Q: The target is UPF0102 protein BUL40_00020: MGQHNEFGRQGEQLAVDFLNKKGYRILERNYRYLKAEIDILALKEDTLAVVEVKTRSSNYLQDILETVSSKKMKLLVAAADNYITNIDLDLDVRFDVITILKEKQGFKINHVENAFYHF

The starting nanobody, numbered sequentially along its chain, is: EVQLVESGGGLVQAGGSLRLSCAASGFTFASNEMGWYRQAPGKQRVVVASINTNGHAYYPDSVKGRFTISRDNAKNTVYLQMNSLKPEDTAVYYCAKYDYGDDYELHWGQGTQVTVSS

Modelled complex:
């Protein structure tokens, strides 16, 4: 997260609130494993959503995809696998992005499920 | 233009009650989910209640059982009844409007101060 992280912290909180209202249960925030940090781990039914929160000046989907490198993806997969190994549940992992765009009177929040594909 | 004007804040003793109101204009009120957020000094702004167009409410555990959101579509007004208030409920409370289109939009009002003394 960028220079002054107050907007980033607010954006993450908005994402948590959004997910809770959509029926997700927040399992972890800022989960760290090795060099990876997962912004939000959220559970709904049998799906574990590994969520990256982005605050943006643009809402183009291509910018979202371009901001998650192959190296970062491998780190996120390793961290998610570590988390699942420490719980005794059979979960399907999904990698999502939530974008937060600050507006004059509020925010735009966009949740892209399966925003980046893991192999 | 969307306008959300909160009122009803003030100073109240712990264990007391307070009712907030939010007068809404500039949009079709009955077609939008409404909510209340709060922000304590140095903290993030967090949801404390929301109510959808069908009247179903959401509350986080921190206020569940103590806070009640309601809406009056005839008056374009959303309310927050706050009971059994605690010092940790001290915050600026913001009325919120949600717009469910292609993007999920969240708009806030100016806020009203609630101070709970021990």
């Amino acid at each position: 997260m960028g220079q002054h992280n107050e907007f980033g912290r607010q954006g993450e909180q908005l994402a948590v609130d959004f997910l809770n209202k959509k029926g997700y249960r927040i399992l972890e925030r800022n989960y760290r494993y090795l060099k990876a940090e997962i912004d939000i781990l959220a559970l709904k039914e049998d799906t574990l959503a590994v969520v990256e929160v982005k605050t943006r000046s643009s809402n183009y989907l291509q910018d979202i995809l371009e901001t998650v490198s192959s190296k970062k993806m491998k780190l996120l997969v390793a961290a998610a696998d570590n988390y699942i190994t420490n719980i005794d549940l059979d979960l399907d992992v999904r990698f999502d992005v939530i974008t937060i765009l600050k507006e004059k009177q509020g925010f735009k929040i966009n949740h892209v499920e399966n925003a980046f594909y893991h192999f | 233009e969307v306008q959300l004007v909160e009122s009803g804040g003030g100073l109240v003793q712990a264990g007391g009650s307070l009712r907030l109101s939010c007068a809404a204009s500039g949009f079709t009120f009955a077609s939008n989910e409404m909510g209340w957020y709060r922000q304590a000094p140095g903290k993030q702004r967090v949801v404390v209640a929301s109510i959808n167009t069908n009247g179903h409410a959401y509350y986080p555990d921190s206020v569940k059982g103590r806070f009640t959101i309601s809406r009056d579509n005839a008056k374009n007004t959303v309310y927050l009844q706050m009971n059994s208030l605690k010092p940790e409920d001290t915050a600026v409370y913001y009325c919120a409007k949600y717009d469910y289109g292609d993007d999920y939009e969240l708009h806030w009002g100016q806020g009203t101060q609630v101070t709970v003394s021990s």

A: All structures and binding changes here are computed predictions, not measurements.

Q: True or false: p.Asp103Ile, in the binder's CDR3, makes it a weaker binder.

A: False, it is predicted to bind more strongly, and this becomes the best design so far. Asp103 forms a salt bridge with target Lys108 and a hydrogen bond to target Asn110, whereas isoleucine rests against both. Nonpolar contact can apparently replace those bonds, though why it does better is unclear.

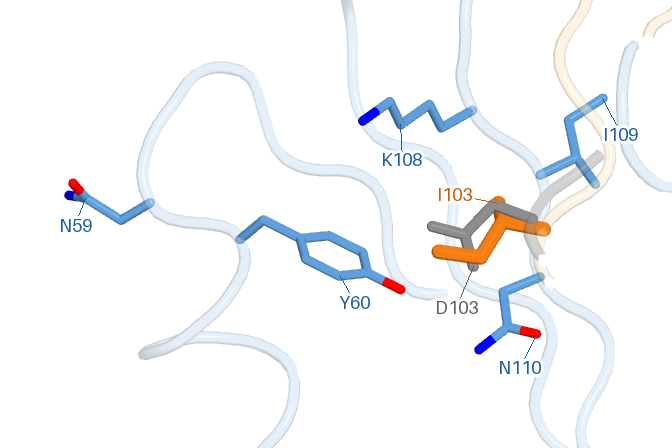
Close-up of p.Asp103Ile, with the old side chain gray, the new one orange, and target residues, including Lys108 and Asn110, blue. Here and below, any dashes link polar atoms that lie close in one sampled model; only those that persist from model to model count as bonds in the text.

Q: Does p.Ser50Trp, in CDR2, sacrifice binding strength?

A: Yes, predicted strength falls sharply, so serine stays. Ser50 only grazes target Lys21, and with tryptophan no reliable binding arrangement emerges. There may be too little room for the large ring.

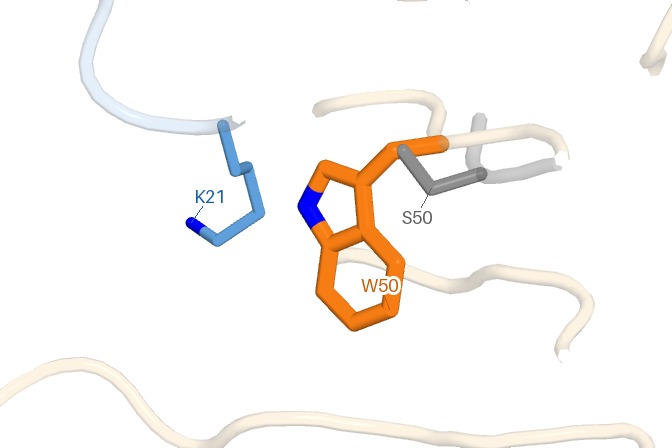
The p.Ser50Trp substitution beside target Lys21.

Q: Does p.Tyr104Val + p.Glu105Asp, in CDR3, weaken or strengthen the association?

A: It greatly weakens the modelled association and is dropped. Binder Tyr104 contacts target Phe18, Lys21 and Ile109, while binder Glu105 forms a salt bridge with target Lys108. Shorter side chains may not reach these partners, but the variant cannot be placed with confidence, and neither substitution can be blamed alone.

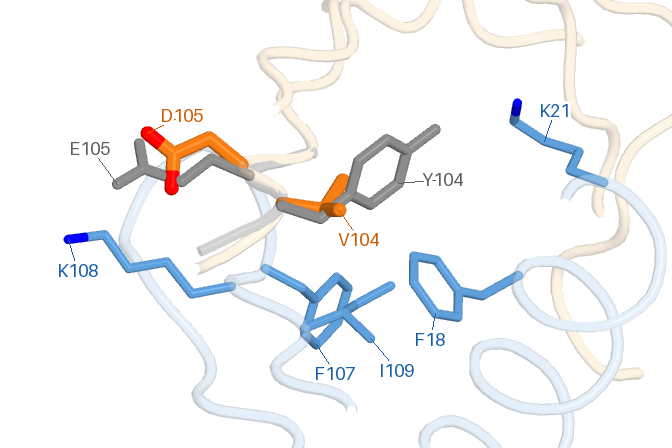
View of p.Tyr104Val + p.Glu105Asp with target Phe18, Lys21, Phe107, Lys108 and Ile109.

Q: Would p.Glu105Trp + p.Leu106Ile, also in CDR3, be preferred over the best design so far?

A: Yes, it is expected to bind better, and both substitutions carry forward. Tryptophan gives up the salt bridge and lies against target Glu103 and Lys108. Isoleucine keeps leucine's backbone hydrogen bond with target Phe107 and adds contact with target Ile109. Broader packing plausibly helps, though the two contributions cannot be separated here.

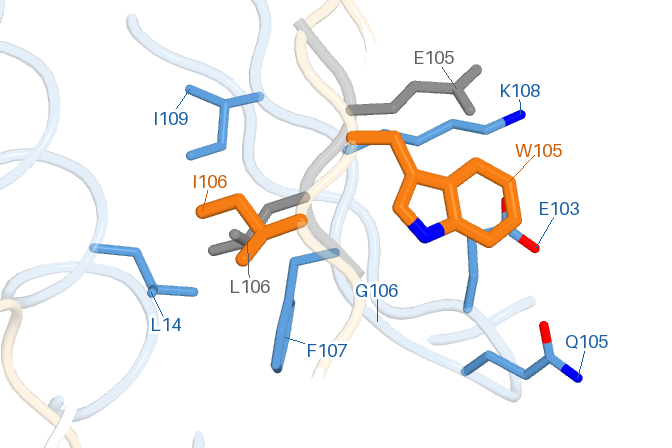
View of p.Glu105Trp + p.Leu106Ile with target residues including Glu103, Phe107, Lys108 and Ile109.

Q: True or false: p.Glu33Leu, in CDR1, weakens binding.

A: True, predicted binding is far weaker, so glutamate stays. Glu33 forms a salt bridge with Lys21 on a target helix. Leucine has no charge to offer, which may be why no convincing complex is found.

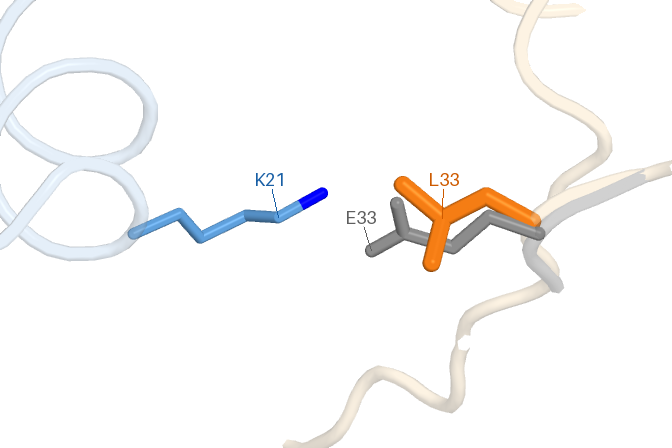
The p.Glu33Leu variant laid onto the earlier design's pose, beside target Lys21.

Q: Does reverting with p.Ile103Asp cost any strength?

A: No, computed strength is about the same, and Ile103 remains. Both residues lie against target Lys108, and aspartate restores the salt bridge. Isoleucine's earlier advantage may depend on its neighbors, which have since changed.

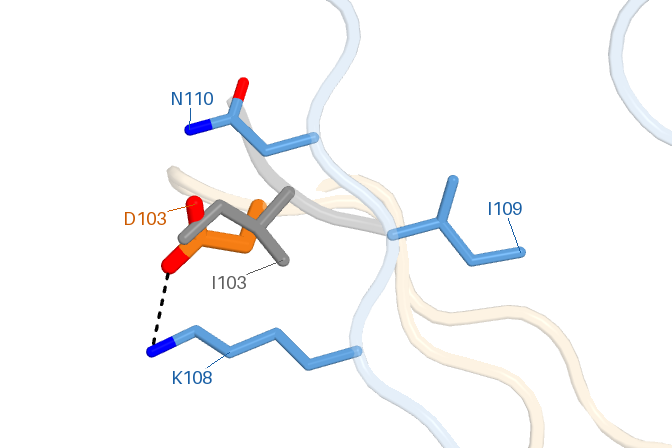
Close-up of p.Ile103Asp with target Lys108, Ile109 and Asn110.

Q: Does p.Ile103Phe weaken or strengthen the association?

A: Neither, in the prediction, so isoleucine stays. Phenylalanine likewise leans on target Lys108, while binder Tyr58 loses contact with target Asn20. Position 103 seems to accept quite different side chains.

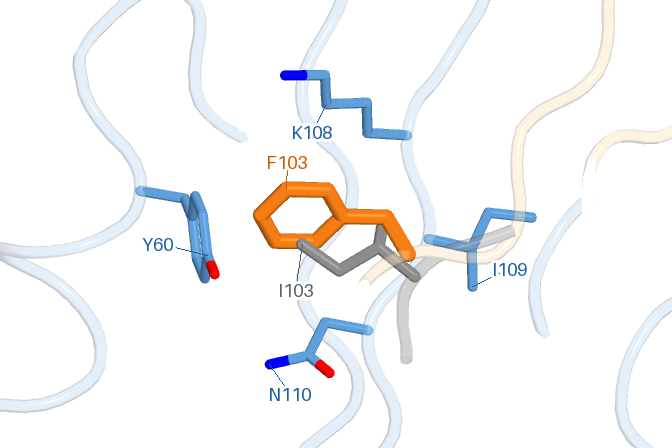
Close-up of p.Ile103Phe with target Tyr60, Lys108, Ile109 and Asn110.

Q: Would p.Tyr104Ser be preferred for engaging the target?

A: No, the best design so far is predicted to bind better. Serine keeps the backbone hydrogen bond with target Ile109 but loses tyrosine's contact with target Phe18. Binder Tyr100 gains a hydrogen bond to target Lys21, apparently too little to replace the packing between aromatic rings.

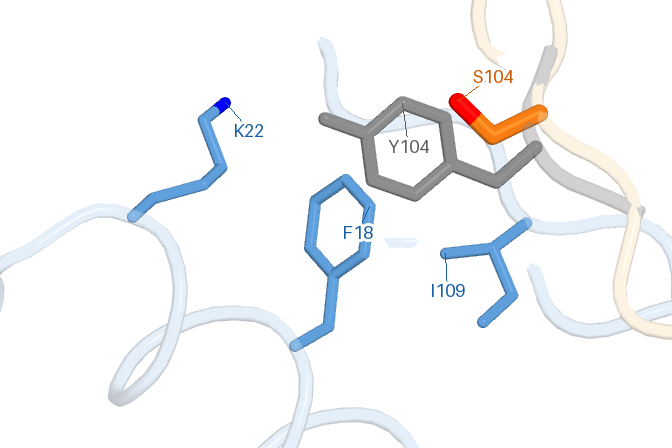
The p.Tyr104Ser substitution with target Phe18, Lys22 and Ile109.

Q: True or false: p.Tyr104Asp makes a weaker binder.

A: True, modelled binding weakens, and tyrosine stays. Again the backbone bond with target Ile109 survives and the contact with target Phe18 disappears, while binder Ser50 gains a hydrogen bond to target Lys21. Both small replacements point to the value of the ring.

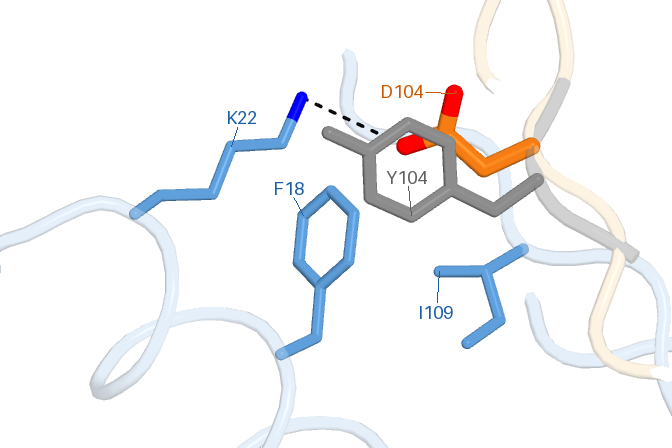
The p.Tyr104Asp substitution with target Phe18, Lys22 and Ile109.

Q: Does p.Tyr58Thr + p.Ile103Leu, spanning CDR2 and CDR3, sacrifice strength?

A: Yes, predicted strength drops, and neither is kept. Tyr58 rests against target Asn20 and Lys21, whereas threonine makes no lasting contact. Leucine still meets target Lys108 and adds Asn110. Elsewhere, binder Val2 gains a hydrogen bond to target Gln105, but binder Val47 and Tyr98 lose theirs to target Asp17 and Lys21, respectively. Given the tolerance at 103, the missing ring is the likelier cause, though it is not tested alone.

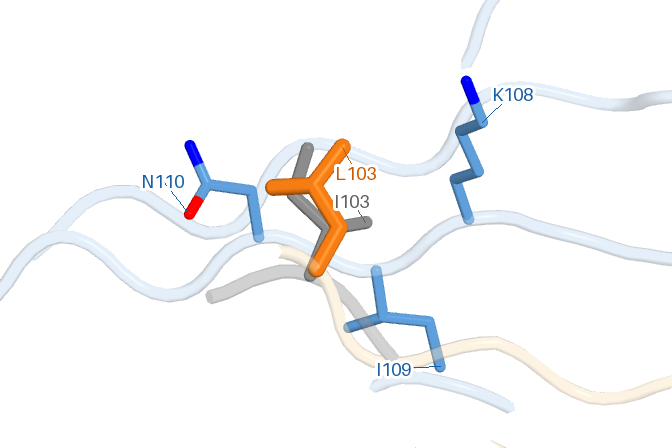
Close-up of p.Ile103Leu with target Lys108, Ile109 and Asn110.

Q: Does p.His107Gln, in CDR3, weaken or strengthen the association?

A: It strengthens the computed association and carries forward. Histidine simply sits against Gln105 in a target loop, while glutamine hydrogen-bonds to it. The backbone of binder Val2 also gains a bond to that residue. The flexible amide may be better placed to pair with the target's own.

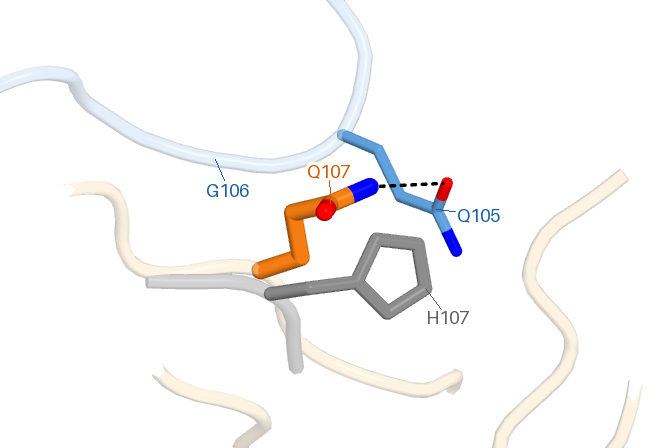
View of p.His107Gln with target Gln105 and Gly106.

Q: Would p.Glu33Tyr + p.Trp105Gln be preferred over that design?

A: No, it is expected to bind far worse, with no dependable pose, and is set aside. It removes both the charge that pairs with target Lys21 and the ring lying against target Lys108. The earlier p.Glu33Leu result suggests that losing the charge could be enough, but both changes may contribute.

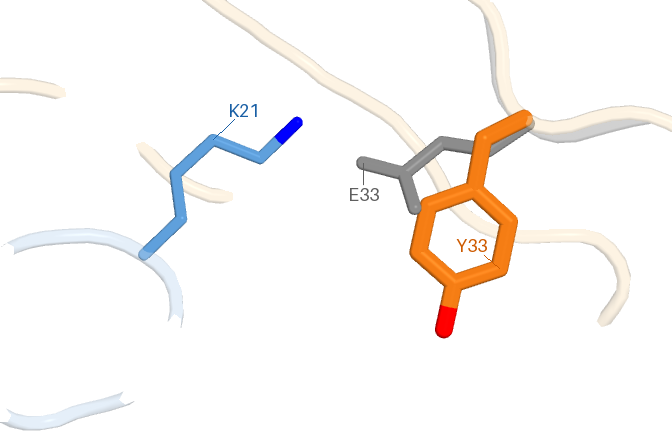
View of p.Glu33Tyr beside target Lys21, with the variant laid onto the earlier design's pose.

Q: True or false: p.Glu33Asp + p.Ser50Arg weakens binding.

A: True, predicted binding is much weaker, so neither is adopted. Aspartate keeps glutamate's charge but may fall short of target Lys21. Arginine puts a bulky positive group where serine just brushes that lysine. Either could disrupt the site, and the modelled complex is too uncertain to say which.

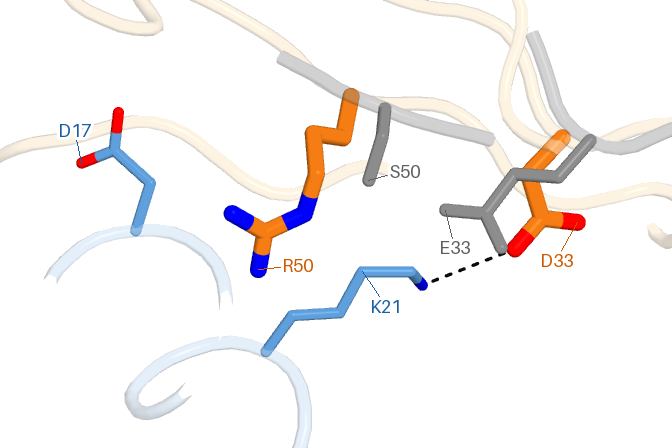
Close-up of p.Glu33Asp + p.Ser50Arg with target Asp17 and Lys21.

Q: Does p.Tyr98Ile + p.Tyr100Val, in CDR3, sacrifice binding strength?

A: No, predicted strength improves, making this the best design so far. Tyr98 hydrogen-bonds to target Lys21, which isoleucine hardly reaches, and neither residue at 100 holds a stable target contact. Binder Ile106 also loses its contact with target Ile109. These changes do not explain the gain.

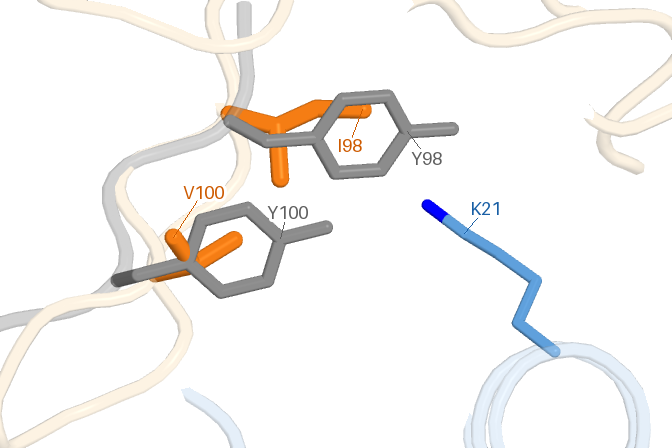
View of p.Tyr98Ile + p.Tyr100Val with target Lys21.

Q: Does p.Ile106Leu weaken or strengthen the association?

A: Neither, as modelled, so isoleucine remains. Both residues make the backbone hydrogen bond with target Phe107, which probably matters more here than side-chain branching. Binder Gln44 loses a bond to the backbone of target Gln10 without evident cost.

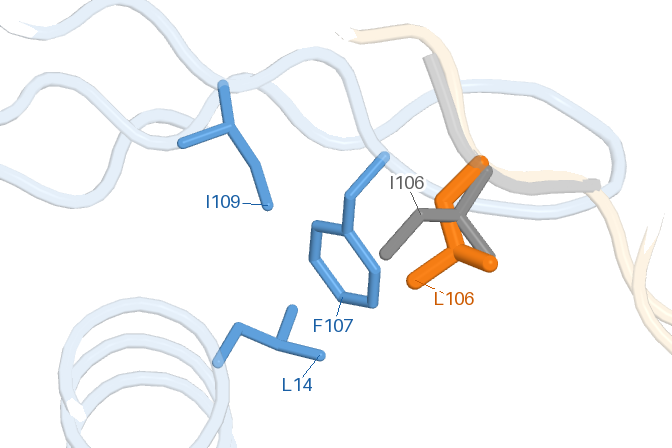
Close-up of p.Ile106Leu with target Leu14, Phe107 and Ile109.

Q: Would p.Tyr58His + p.Trp105Tyr be preferred for engaging the target?

A: No, the best design so far has better predicted binding. Histidine loses Tyr58's contact with target Lys21. Tyrosine at 105 touches target Glu103 and Phe107 as well as tryptophan's partner, Lys108, while binder Gln44 loses its bond to target Gln10. The loss at 58 is again a plausible cause, but is not isolated.

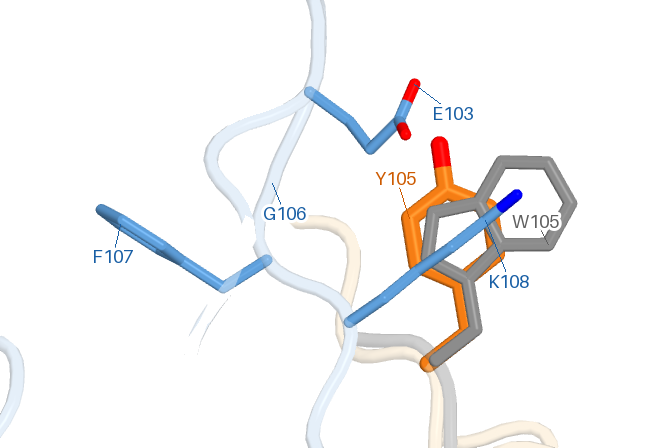
Close-up of p.Trp105Tyr with target Glu103, Gly106, Phe107 and Lys108.

Q: True or false: p.Glu33Leu + p.Ser50Asn makes a weaker binder.

A: True, it is predicted to be far weaker, with no trustworthy placement, and is dropped. Before these substitutions, target Lys21 has a salt bridge from binder Glu33 and a hydrogen bond from binder Ser50. Leucine at 33 is already very damaging alone, so asparagine's share is unknown.

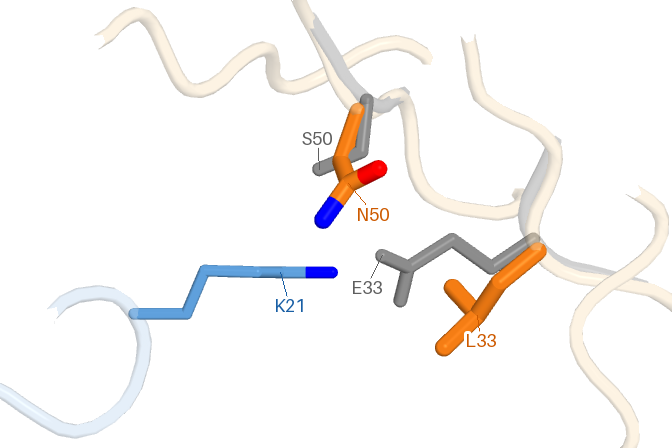
The p.Glu33Leu + p.Ser50Asn variant laid onto the earlier design's pose, beside target Lys21.

Q: Which design ranks best overall?

A: The one carrying p.Tyr98Ile + p.Tyr100Val + p.Asp103Ile + p.Glu105Trp + p.Leu106Ile + p.His107Gln. It has a confidently modelled interface and is predicted to bind far better than the start.

Its sequence is: EVQLVESGGGLVQAGGSLRLSCAASGFTFASNEMGWYRQAPGKQRVVVASINTNGHAYYPDSVKGRFTISRDNAKNTVYLQMNSLKPEDTAVYYCAKIDVGDIYWIQWGQGTQVTVSS

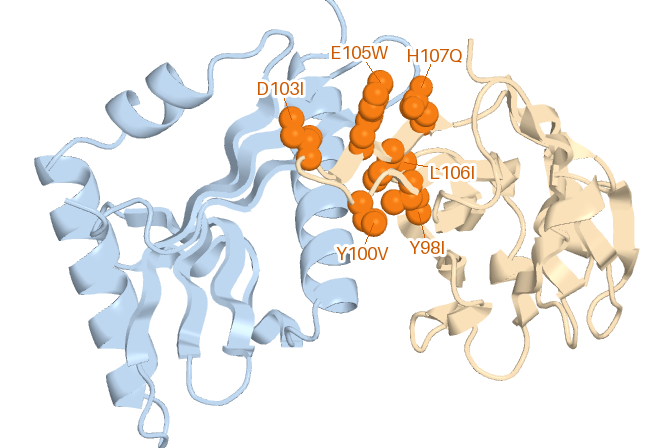
The whole final complex, with the target pale blue, the binder pale orange, and side chains that differ from the start as orange spheres.

Q: What does this target want from a binder?

A: The predictions favor backbone pairing along a target strand and its adjoining loop: binder Tyr104, Ile106 and Trp108 bond with target Ile109, Phe107 and Gln105, respectively. Along that stretch of the binder, they favor tyrosine at 104 against target Phe18 and glutamine at 107 bonding to target Gln105. Binder Trp105 covers target Lys108, though its benefit appears only in a pair. Binder position 103 accepts isoleucine, phenylalanine or aspartate, and 106 takes isoleucine or leucine.

On the helical side, they favor surrounding target Lys21 with binder Glu33, a small Ser50 and probably the ring of Tyr58. Binder framework residues 44 to 47 meet target Arg9, Gln10, Gln13 and Asp17, and binder Trp108 rests on target Leu14, though no variant tests these positions. The predictions argue against removing the binder's charge at 33, adding bulk at 50 or shrinking the ring at 104, and, less certainly, against replacing Tyr58.